# Mutations at an antibody interface with a YopX domain protein

The site on this YopX protein domain-containing protein from Flavobacteriia posed a mixed chemical problem. Its exposed aromatic rings offered nonpolar surface to cover, while the arginines around them presented positive charges that are costly to bury without a polar partner. The binder was an antibody Fv. All structures and outcomes described here were computed, and no affinity was measured.

Target sequence: MTLPDEKRFRLRKDERVVGYMRQLGKESYFFSKDSFWWTGRKIQYEQIDEWTGYFDKNRSPIYEWDIIHFKVDPDGQSEEGVVLWESNQKRFVIRKVREAIHFPFETDGLQLFDQRQLEVFSYLFINPELIDDLGLSDS

Starting design: VH: EVQLVQSGAEVKKPGSSVKVSCKASGGSFSDSIINWVRQAPGQGLEWMGGILLEFGLINYAQKFQGRVTITADESTSTAYMELSSLRSEDTAVYFCARGRTFPPEDSDIWGQGTMVTVSS VL: QSVLTQPPSASGTPGLRVTISCSGSSSNSGDYIFNWYQHLPGTAPKLLIHSDNKRPSGVPDRFSGSKSGTSASLAISGLQSEDEADYYCAANDNRLKAKVFGGGTKLTVL

Computed backbone of the complex, before any changes:
Amino acid sequence: MTLPDEKRFRLRKDERVVGYMRQLGKESYFFSKDSFWWTGRKIQYEQIDEWTGYFDKNRSPIYEWDIIHFKVDPDGQSEEGVVLWESNQKRFVIRKVREAIHFPFETDGLQLFDQRQLEVFSYLFINPELIDDLGLSDS
Amino acid sequence: EVQLVQSGAEVKKPGSSVKVSCKASGGSFSDSIINWVRQAPGQGLEWMGGILLEFGLINYAQKFQGRVTITADESTSTAYMELSSLRSEDTAVYFCARGRTFPPEDSDIWGQGTMVTVSS
Amino acid sequence: QSVLTQPPSASGTPGLRVTISCSGSSSNSGDYIFNWYQHLPGTAPKLLIHSDNKRPSGVPDRFSGSKSGTSASLAISGLQSEDEADYYCAANDNRLKAKVFGGGTKLTVL
Repeated sequence: MTLPDEKRFRLRKDERVVGYMRQLGKESYFFSKDSFWWTGRKIQYEQIDEWTGYFDKNRSPIYEWDIIHFKVDPDGQSEEGVVLWESNQKRFVIRKVREAIHFPFETDGLQLFDQRQLEVFSYLFINPELIDDLGLSDS
Repeated sequence: EVQLVQSGAEVKKPGSSVKVSCKASGGSFSDSIINWVRQAPGQGLEWMGGILLEFGLINYAQKFQGRVTITADESTSTAYMELSSLRSEDTAVYFCARGRTFPPEDSDIWGQGTMVTVSS
Repeated sequence: QSVLTQPPSASGTPGLRVTISCSGSSSNSGDYIFNWYQHLPGTAPKLLIHSDNKRPSGVPDRFSGSKSGTSASLAISGLQSEDEADYYCAANDNRLKAKVFGGGTKLTVL
């Protein structure tokens, strides 16, 4: 369950996840990299990745820069996409790895993917060659 | 408000297993961490493991790794702890305790305890 | 061996103040978040102090907690006969990936 105005972040030092942060208003709470333990102290980090508000089929939160398997049709073939922020629409989207096609997580308040259709399996920040392929360099 | 009701007392033989249930009512079950704590006669409180329900994550105390299994059934709001290969030193009262995962203020609600007696 | 060390017993006089210490090992670095529990045998433990020094609703303000480094203290002022109980400190230890309890302190009210 998500509290009002709650924000969640994955904390990184470049390619290495170092922990998680949850915010409620101006209060920040830091959690171990396995997400289980409240640390009681700030975790040092260099980058943050924002939570999309959605979970995958393994109950893992889906963050910005995640690479996911996803099914457009629940009974169809699994495809691969990168989770990105779409600035002009102020939303998170799934960008297909090989095509300039984007899918939002919701439209008109209707969620487009059941969490069973989604699975995080990698991250863009450990796949730097894909960054160039997607045209995200210098962004 | 969360309330926890545990299963009844059990008498077990060495080498067998016991499975204790902990049913939650009130409040949201999925926002909980459920911890299992035991107290042997004349001894202090001892943490056995816990389950973070939001993510389905489980941690076990090293002492019990390999003998304890913690599970949960969200449809019934019930957590379970199974301890296998029982020995006489496993005789104890077993408690479940619920805390809120976020904000992480420990407001522990405890079950009434389940006495498990292991005797030959 | 307990990661958190408490004296095995303590005593106090009705109306006065008693403190119970809880020391983490010097090899356990980092900041613990301490809880304190009151435990009467035959009942469930009761949370007295969470987040080092905060009282849950329903806990009298004569119970207070404090922390210094890896050590914590529970103070009970205005000591009453019903305060006679076992008291446990507890903390999460991120390096052990475990919740740890002190060995407990049996408080006697004379």

Residues are numbered sequentially along each chain, not by an antibody convention, and binder residues are labelled heavy or light. In the starting model, CDR-H2 lay against target Phe36, Phe55 and Pro61, with heavy Glu54 forming salt bridges to target Arg8 and Arg22. CDR-H3 covered the strands bearing target Leu24, Tyr29 and Phe31, and both chains met target Trp37 and Trp38. Each design was made from, and compared with, the best design so far.

Design 1. With heavy Ile33Phe + heavy Pro103Ile, computed binding went down sharply. Heavy Ile33 in CDR-H1 had only grazed target Phe36, and heavy Pro103 in CDR-H3 had rested on target Leu3. The variant could not be placed reliably, so its contacts were unknown. Added bulk or the loss of proline's backbone restraint may have been responsible.

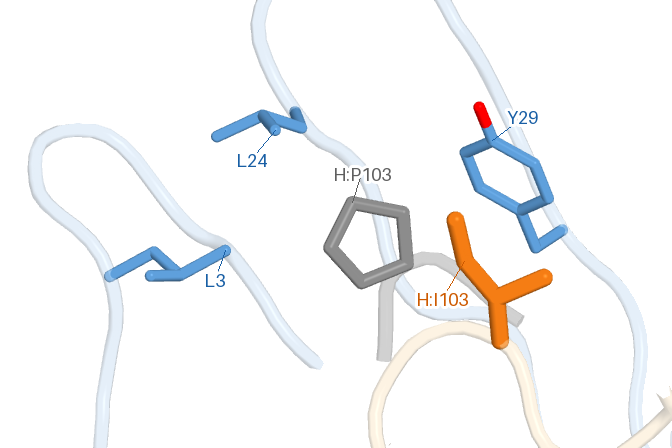
Heavy Pro103Ile is laid onto the earlier pose near target Leu3, Leu24 and Tyr29, with the old side chain gray, the new one orange and target residues blue. Throughout, dashed lines are the polar contacts of just the one model drawn; the description keeps to bonds found in a majority of the models.

Design 2. Heavy Phe102Ile + light Asn92Gly was predicted to be strongly deleterious. Heavy Phe102 in CDR-H3 had contacted target Leu3, Glu6, Arg22, Leu24, Tyr29 and Phe31, while light Asn92 in CDR-L3 had lain against target Trp37. No dependable complex emerged. Isoleucine probably could not cover the patch as a flat ring did, but glycine also removed a contacting side chain, and the effects were not separated.

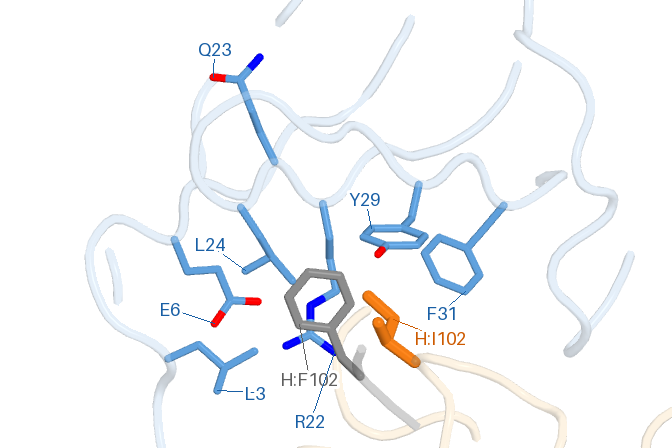
Heavy Phe102Ile is shown among target Leu3, Glu6, Arg22, Leu24, Tyr29 and Phe31.

Design 3. Heavy Phe55Ser, in CDR-H2, was superior by the score and was carried forward. The phenylalanine had packed against target Ser35, Phe55 and Pro61, whereas serine only brushed target Asn58 and Arg59. Heavy Glu54 also lost its salt bridge to target Arg22. These losses did not explain the gain, although a hydroxyl may have suited the arginine-rich surroundings better than a wholly nonpolar ring.

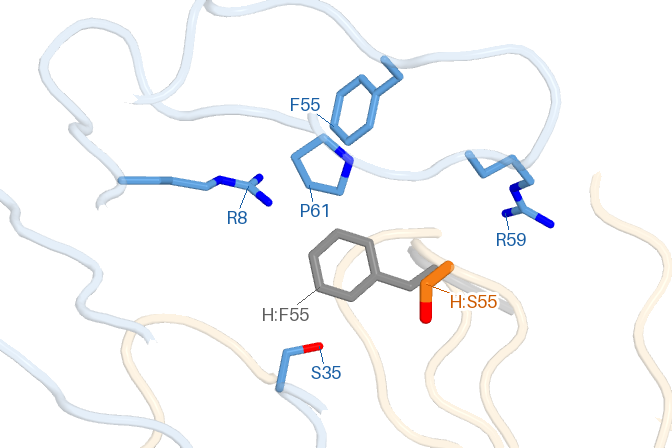
Heavy Phe55Ser is shown with target Arg8, Ser35, Phe55, Arg59 and Pro61.

Design 4. Heavy Pro103Met sent computed binding far down. The proline had lightly touched target Leu3 and Tyr29, and methionine reached target Arg22 and Leu24 instead. Neighbouring residues gained contacts, but heavy Phe102 left target Glu6, heavy Asn59 left target Phe36, and heavy Glu54 lost a backbone hydrogen bond to target Arg59. Such widespread change from one mutation suggested that proline mattered mainly for the shape of CDR-H3.

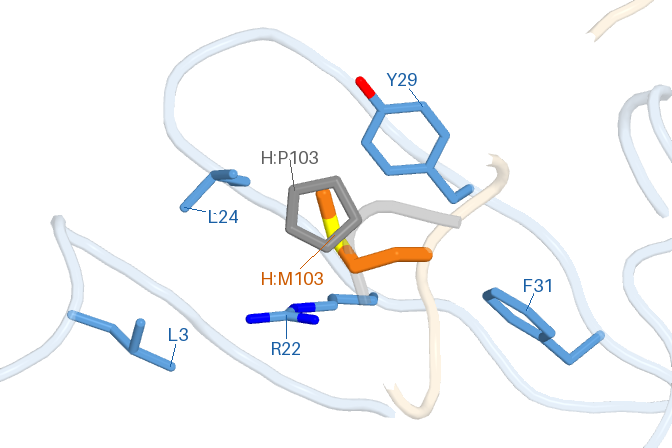
Heavy Pro103Met appears beside target Leu3, Arg22, Leu24, Tyr29 and Phe31.

Design 5. Heavy Pro104Asn + light Ser51Gly was far inferior by the score. Heavy Pro104 in CDR-H3 had sat against target Tyr29 and Trp38, and light Ser51 in CDR-L2 had just reached the same tryptophan. The new pose was too uncertain to interpret. Proline rings pack well on aromatic faces, which a polar amide may have failed to reproduce, though either mutation could have loosened its loop.

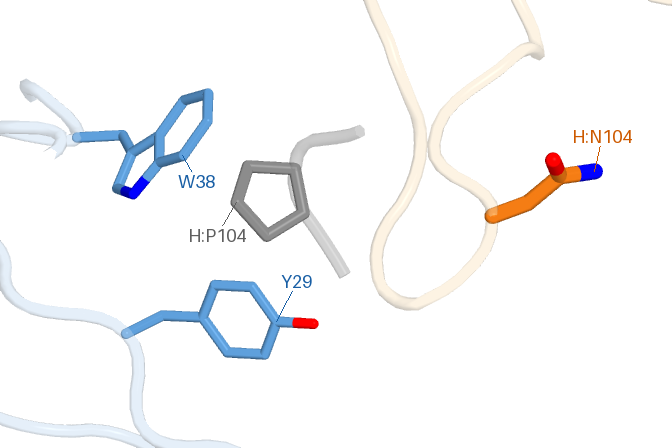
Heavy Pro104Asn is laid onto the earlier pose beside target Tyr29 and Trp38.

Design 6. With heavy Gly56Asn + light Asn94Asp, computed binding went up, and both mutations were kept. Heavy position 56 in CDR-H2 made only marginal contact with target Arg59 before and after. In CDR-L3, light Asp94 retained the packing on target Trp37, added target Thr39 and formed a salt bridge with target Arg41. That charge pair was the likeliest source of the gain, although it was not tested alone. Heavy Glu54 meanwhile lost its backbone hydrogen bond to target Arg59.

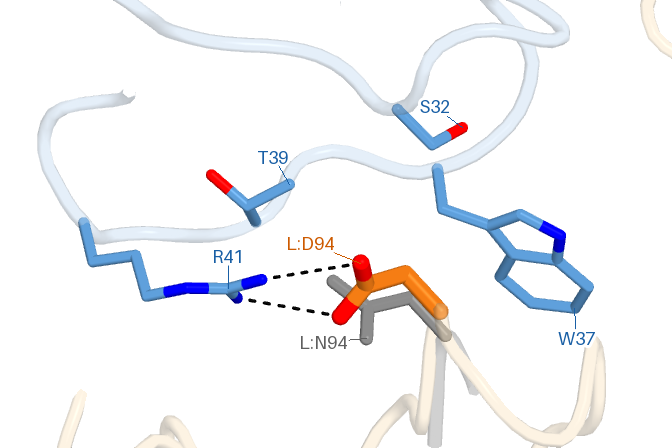
Light Asn94Asp is shown with target Ser32, Trp37, Thr39 and Arg41.

Design 7. Heavy Gly50Phe was predicted to be highly deleterious. The glycine, at the base of CDR-H2, had been in slight contact with target Phe36, and the variant had no reliable placement. There was probably too little room for a large ring at this position.

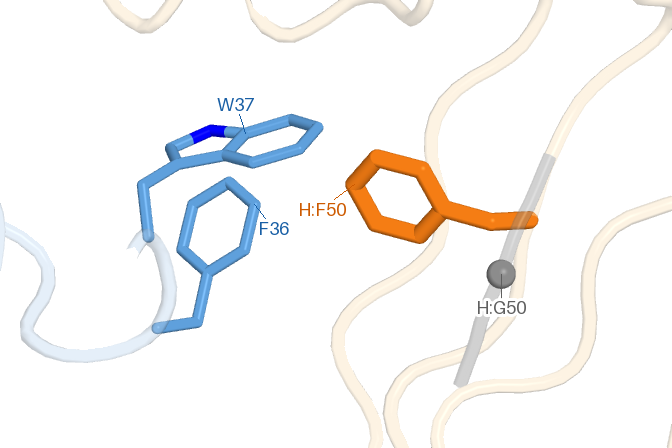
Heavy Gly50Phe appears next to target Phe36 and Trp37.

Design 8. Heavy Ile51Ser + light Asn92Phe brought computed binding down steeply. Heavy position 51 in CDR-H2 still skimmed target Phe36, and light Phe92 packed on target Trp37 as asparagine had. Light Asp94, however, lost its packing on target Trp37 and Thr39. Heavy Phe102 gained target Phe31, and light Arg95 moved away from the like charge of target Arg41, but neither compensated. The new ring may have displaced CDR-L3, or serine may have weakened the support beneath CDR-H2.

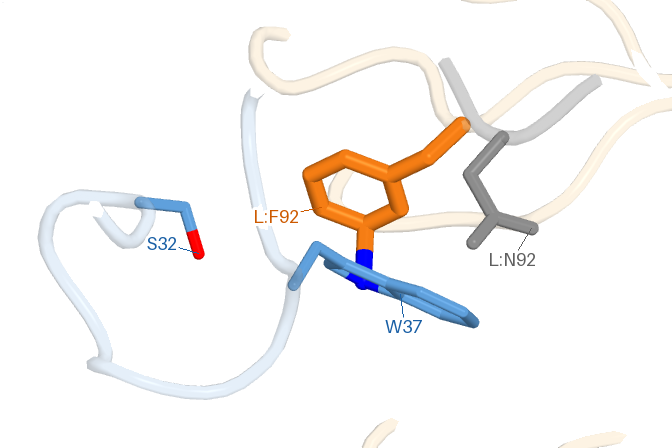
Light Asn92Phe is shown beside target Ser32 and Trp37.

Design 9. Heavy Thr101Asn + light Ile33Leu was inferior by the score. In CDR-H3, heavy Asn101 packed on target Phe31, where threonine had only grazed target Arg22 and Phe31. In CDR-L1, leucine kept isoleucine's contacts with target Trp38 and Gly40. Heavy Glu54 regained its backbone hydrogen bond to target Arg59, while light Asp94 lost target Thr39. These contacts gave no clear reason for the decline.

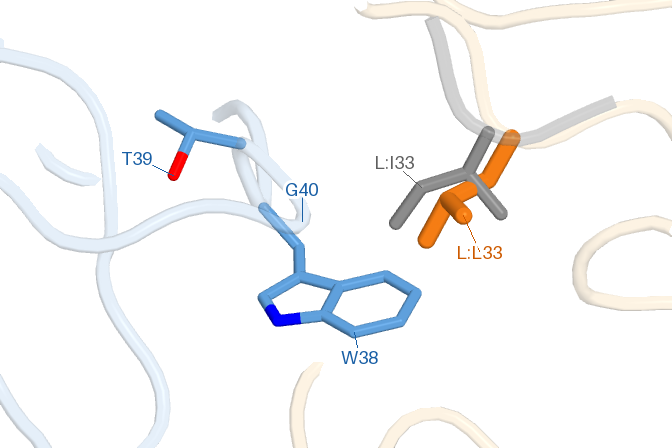
Light Ile33Leu is shown with target Trp38, Thr39 and Gly40.

Design 10. After heavy Glu54Leu + light Asn92Tyr, computed binding went down by a large margin. Heavy Glu54 had paired with target Arg8 and touched target Phe55, and light Asn92 had contacted target Trp37. No trustworthy pose was obtained. Leucine could not supply the arginine's counter-charge, but an aromatic residue at light position 92 had also accompanied the drop in design 8, so either mutation may have contributed.

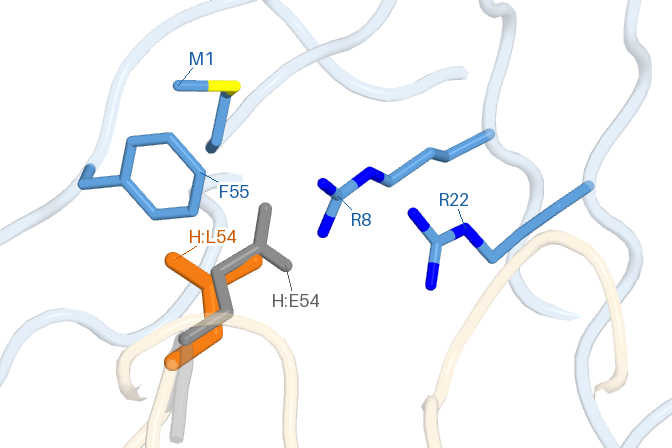
Heavy Glu54Leu appears among target Met1, Arg8, Arg22 and Phe55.

Design 11. Heavy Asn56Ser + heavy Pro103Tyr was far inferior by the score. Heavy position 56 lost its faint contact with target Arg59. Tyrosine leaned on target Arg22, whereas proline had brushed target Leu24 and Tyr29. Heavy Phe102 gained target Tyr20 but gave up target Glu6, Leu24 and Tyr29. As in design 4, replacing the proline appeared to disturb the neighbouring ring.

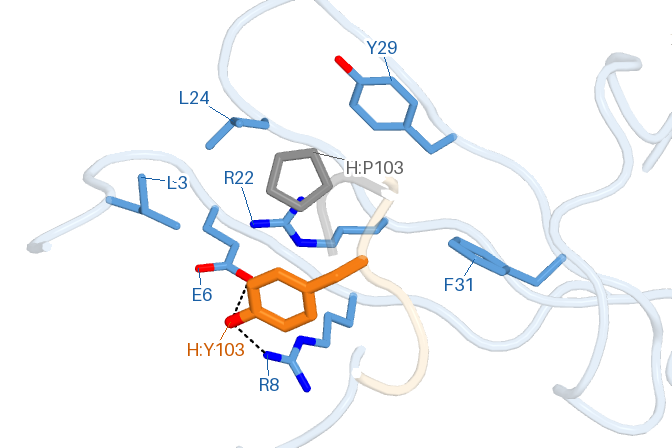
Heavy Pro103Tyr is shown with target Leu3, Glu6, Arg8, Arg22, Leu24, Tyr29 and Phe31.

Design 12. Heavy Ser55Tyr + heavy Glu105Gly was predicted to be beneficial and replaced design 6 as the best design so far. Serine had scarcely reached target Arg59. Tyrosine restored the original packing on target Ser35, Phe55 and Pro61 and added a hydrogen bond to target Arg8. Nearby, heavy Glu54 recovered its salt bridge to target Arg22, and heavy Asn56 and Leu57 settled on target Arg59 and Ser35, respectively. A ring with a polar tip may have combined the advantages of phenylalanine and serine. Heavy position 105 in CDR-H3 had no stable target contact in either form, but an indirect contribution could not be excluded.

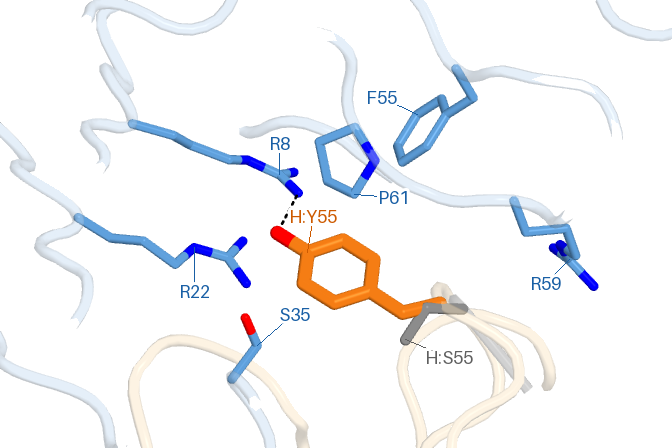
Heavy Ser55Tyr is shown with target Arg8, Arg22, Ser35, Phe55, Arg59 and Pro61.

Design 13. With heavy Leu53Thr + heavy Tyr55Asn, both in CDR-H2, computed binding went down. Heavy position 53 kept its backbone hydrogen bond to target Arg59. Heavy Asn55 lay against that arginine, without tyrosine's hydrogen bond or ring packing. Target Arg22 exchanged its salt bridge with heavy Glu54 for one with heavy Asp31. Loss of the tyrosine was the more plausible cause, though it was not isolated.

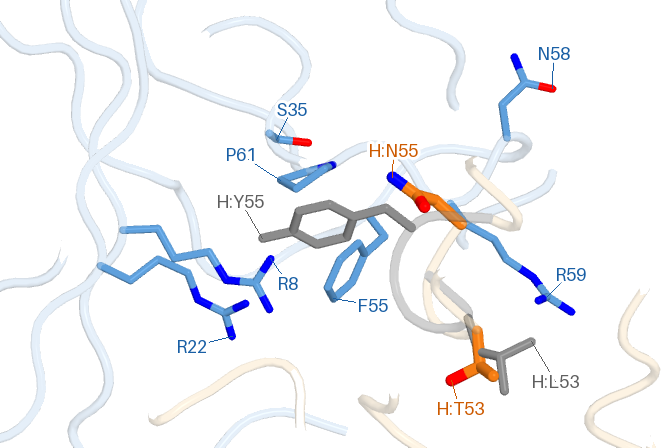
Heavy Leu53Thr + heavy Tyr55Asn is shown with target Arg8, Arg22, Ser35, Phe55, Asn58, Arg59 and Pro61.

Design 14. Heavy Leu52Trp + heavy Tyr55Ser was predicted to be deleterious. In CDR-H2, tryptophan kept leucine's packing on target Phe36, hydrogen-bonded to that residue's backbone and reached target Phe31. Serine, however, only skimmed target Asn58 and Arg59, heavy Glu54 lost target Arg22, and heavy Phe102 lost target Phe31. Whatever the tryptophan contributed apparently did not make up for the missing tyrosine.

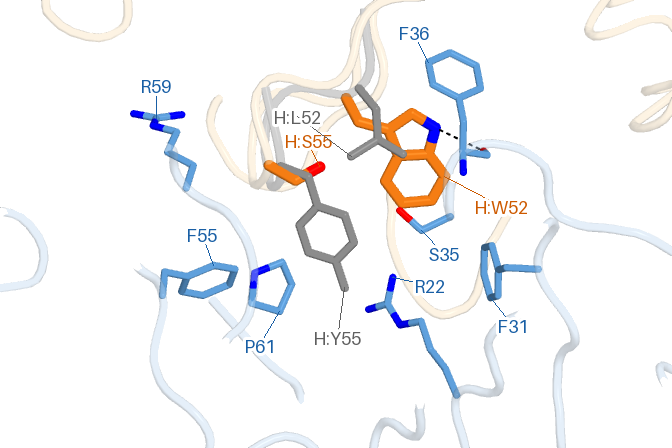
Heavy Leu52Trp + heavy Tyr55Ser appears with target Arg22, Phe31, Ser35, Phe36, Phe55, Arg59 and Pro61.

Design 12 was the best overall. It was far superior to the start by the score, and its interface was predicted with confidence. Relative to the start, it carried heavy Phe55Tyr + heavy Gly56Asn + heavy Glu105Gly + light Asn94Asp.

Final design: VH: EVQLVQSGAEVKKPGSSVKVSCKASGGSFSDSIINWVRQAPGQGLEWMGGILLEYNLINYAQKFQGRVTITADESTSTAYMELSSLRSEDTAVYFCARGRTFPPGDSDIWGQGTMVTVSS VL: QSVLTQPPSASGTPGLRVTISCSGSSSNSGDYIFNWYQHLPGTAPKLLIHSDNKRPSGVPDRFSGSKSGTSASLAISGLQSEDEADYYCAANDDRLKAKVFGGGTKLTVL

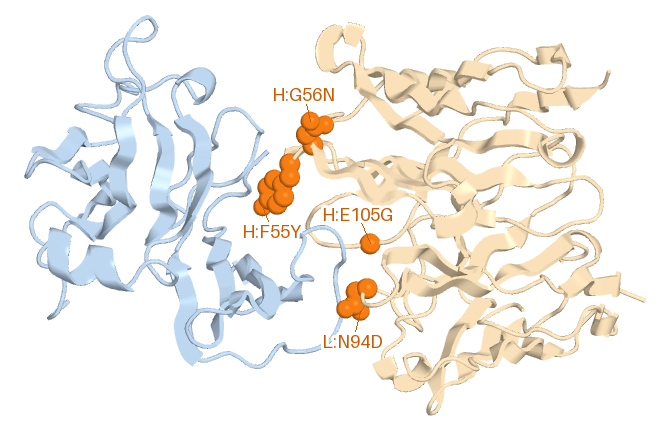
The final complex is shown with the target pale blue, the binder pale orange and the side chains that differ from the start as orange spheres.

The predictions favored acidic partners for the target's arginines. In the final model, heavy Glu54 paired with target Arg8 and Arg22, heavy Glu74 in the framework with target Arg59, and light Asp31 and Asp94 with target Arg41. They also favored aromatic rings at two places: heavy Phe102 across the strand surface, and heavy Tyr55, which could both pack and hydrogen-bond. Heavy Pro103 and Pro104 appeared to hold CDR-H3 in shape, while heavy Trp47, Leu52 and Leu57 and light Ile33 gave nonpolar cover to target Phe36, Trp37 and Trp38.

Single mutations argued against a bulky ring at heavy position 50 and against replacing heavy Pro103. With less certainty, paired mutations argued against removing heavy Glu54, Tyr55, Phe102 or Pro104, and against exchanging light Asn92 for glycine or an aromatic residue. Overall, the predictions favored matching the target's charges and preserving loop shape over adding bulk to gain contacts.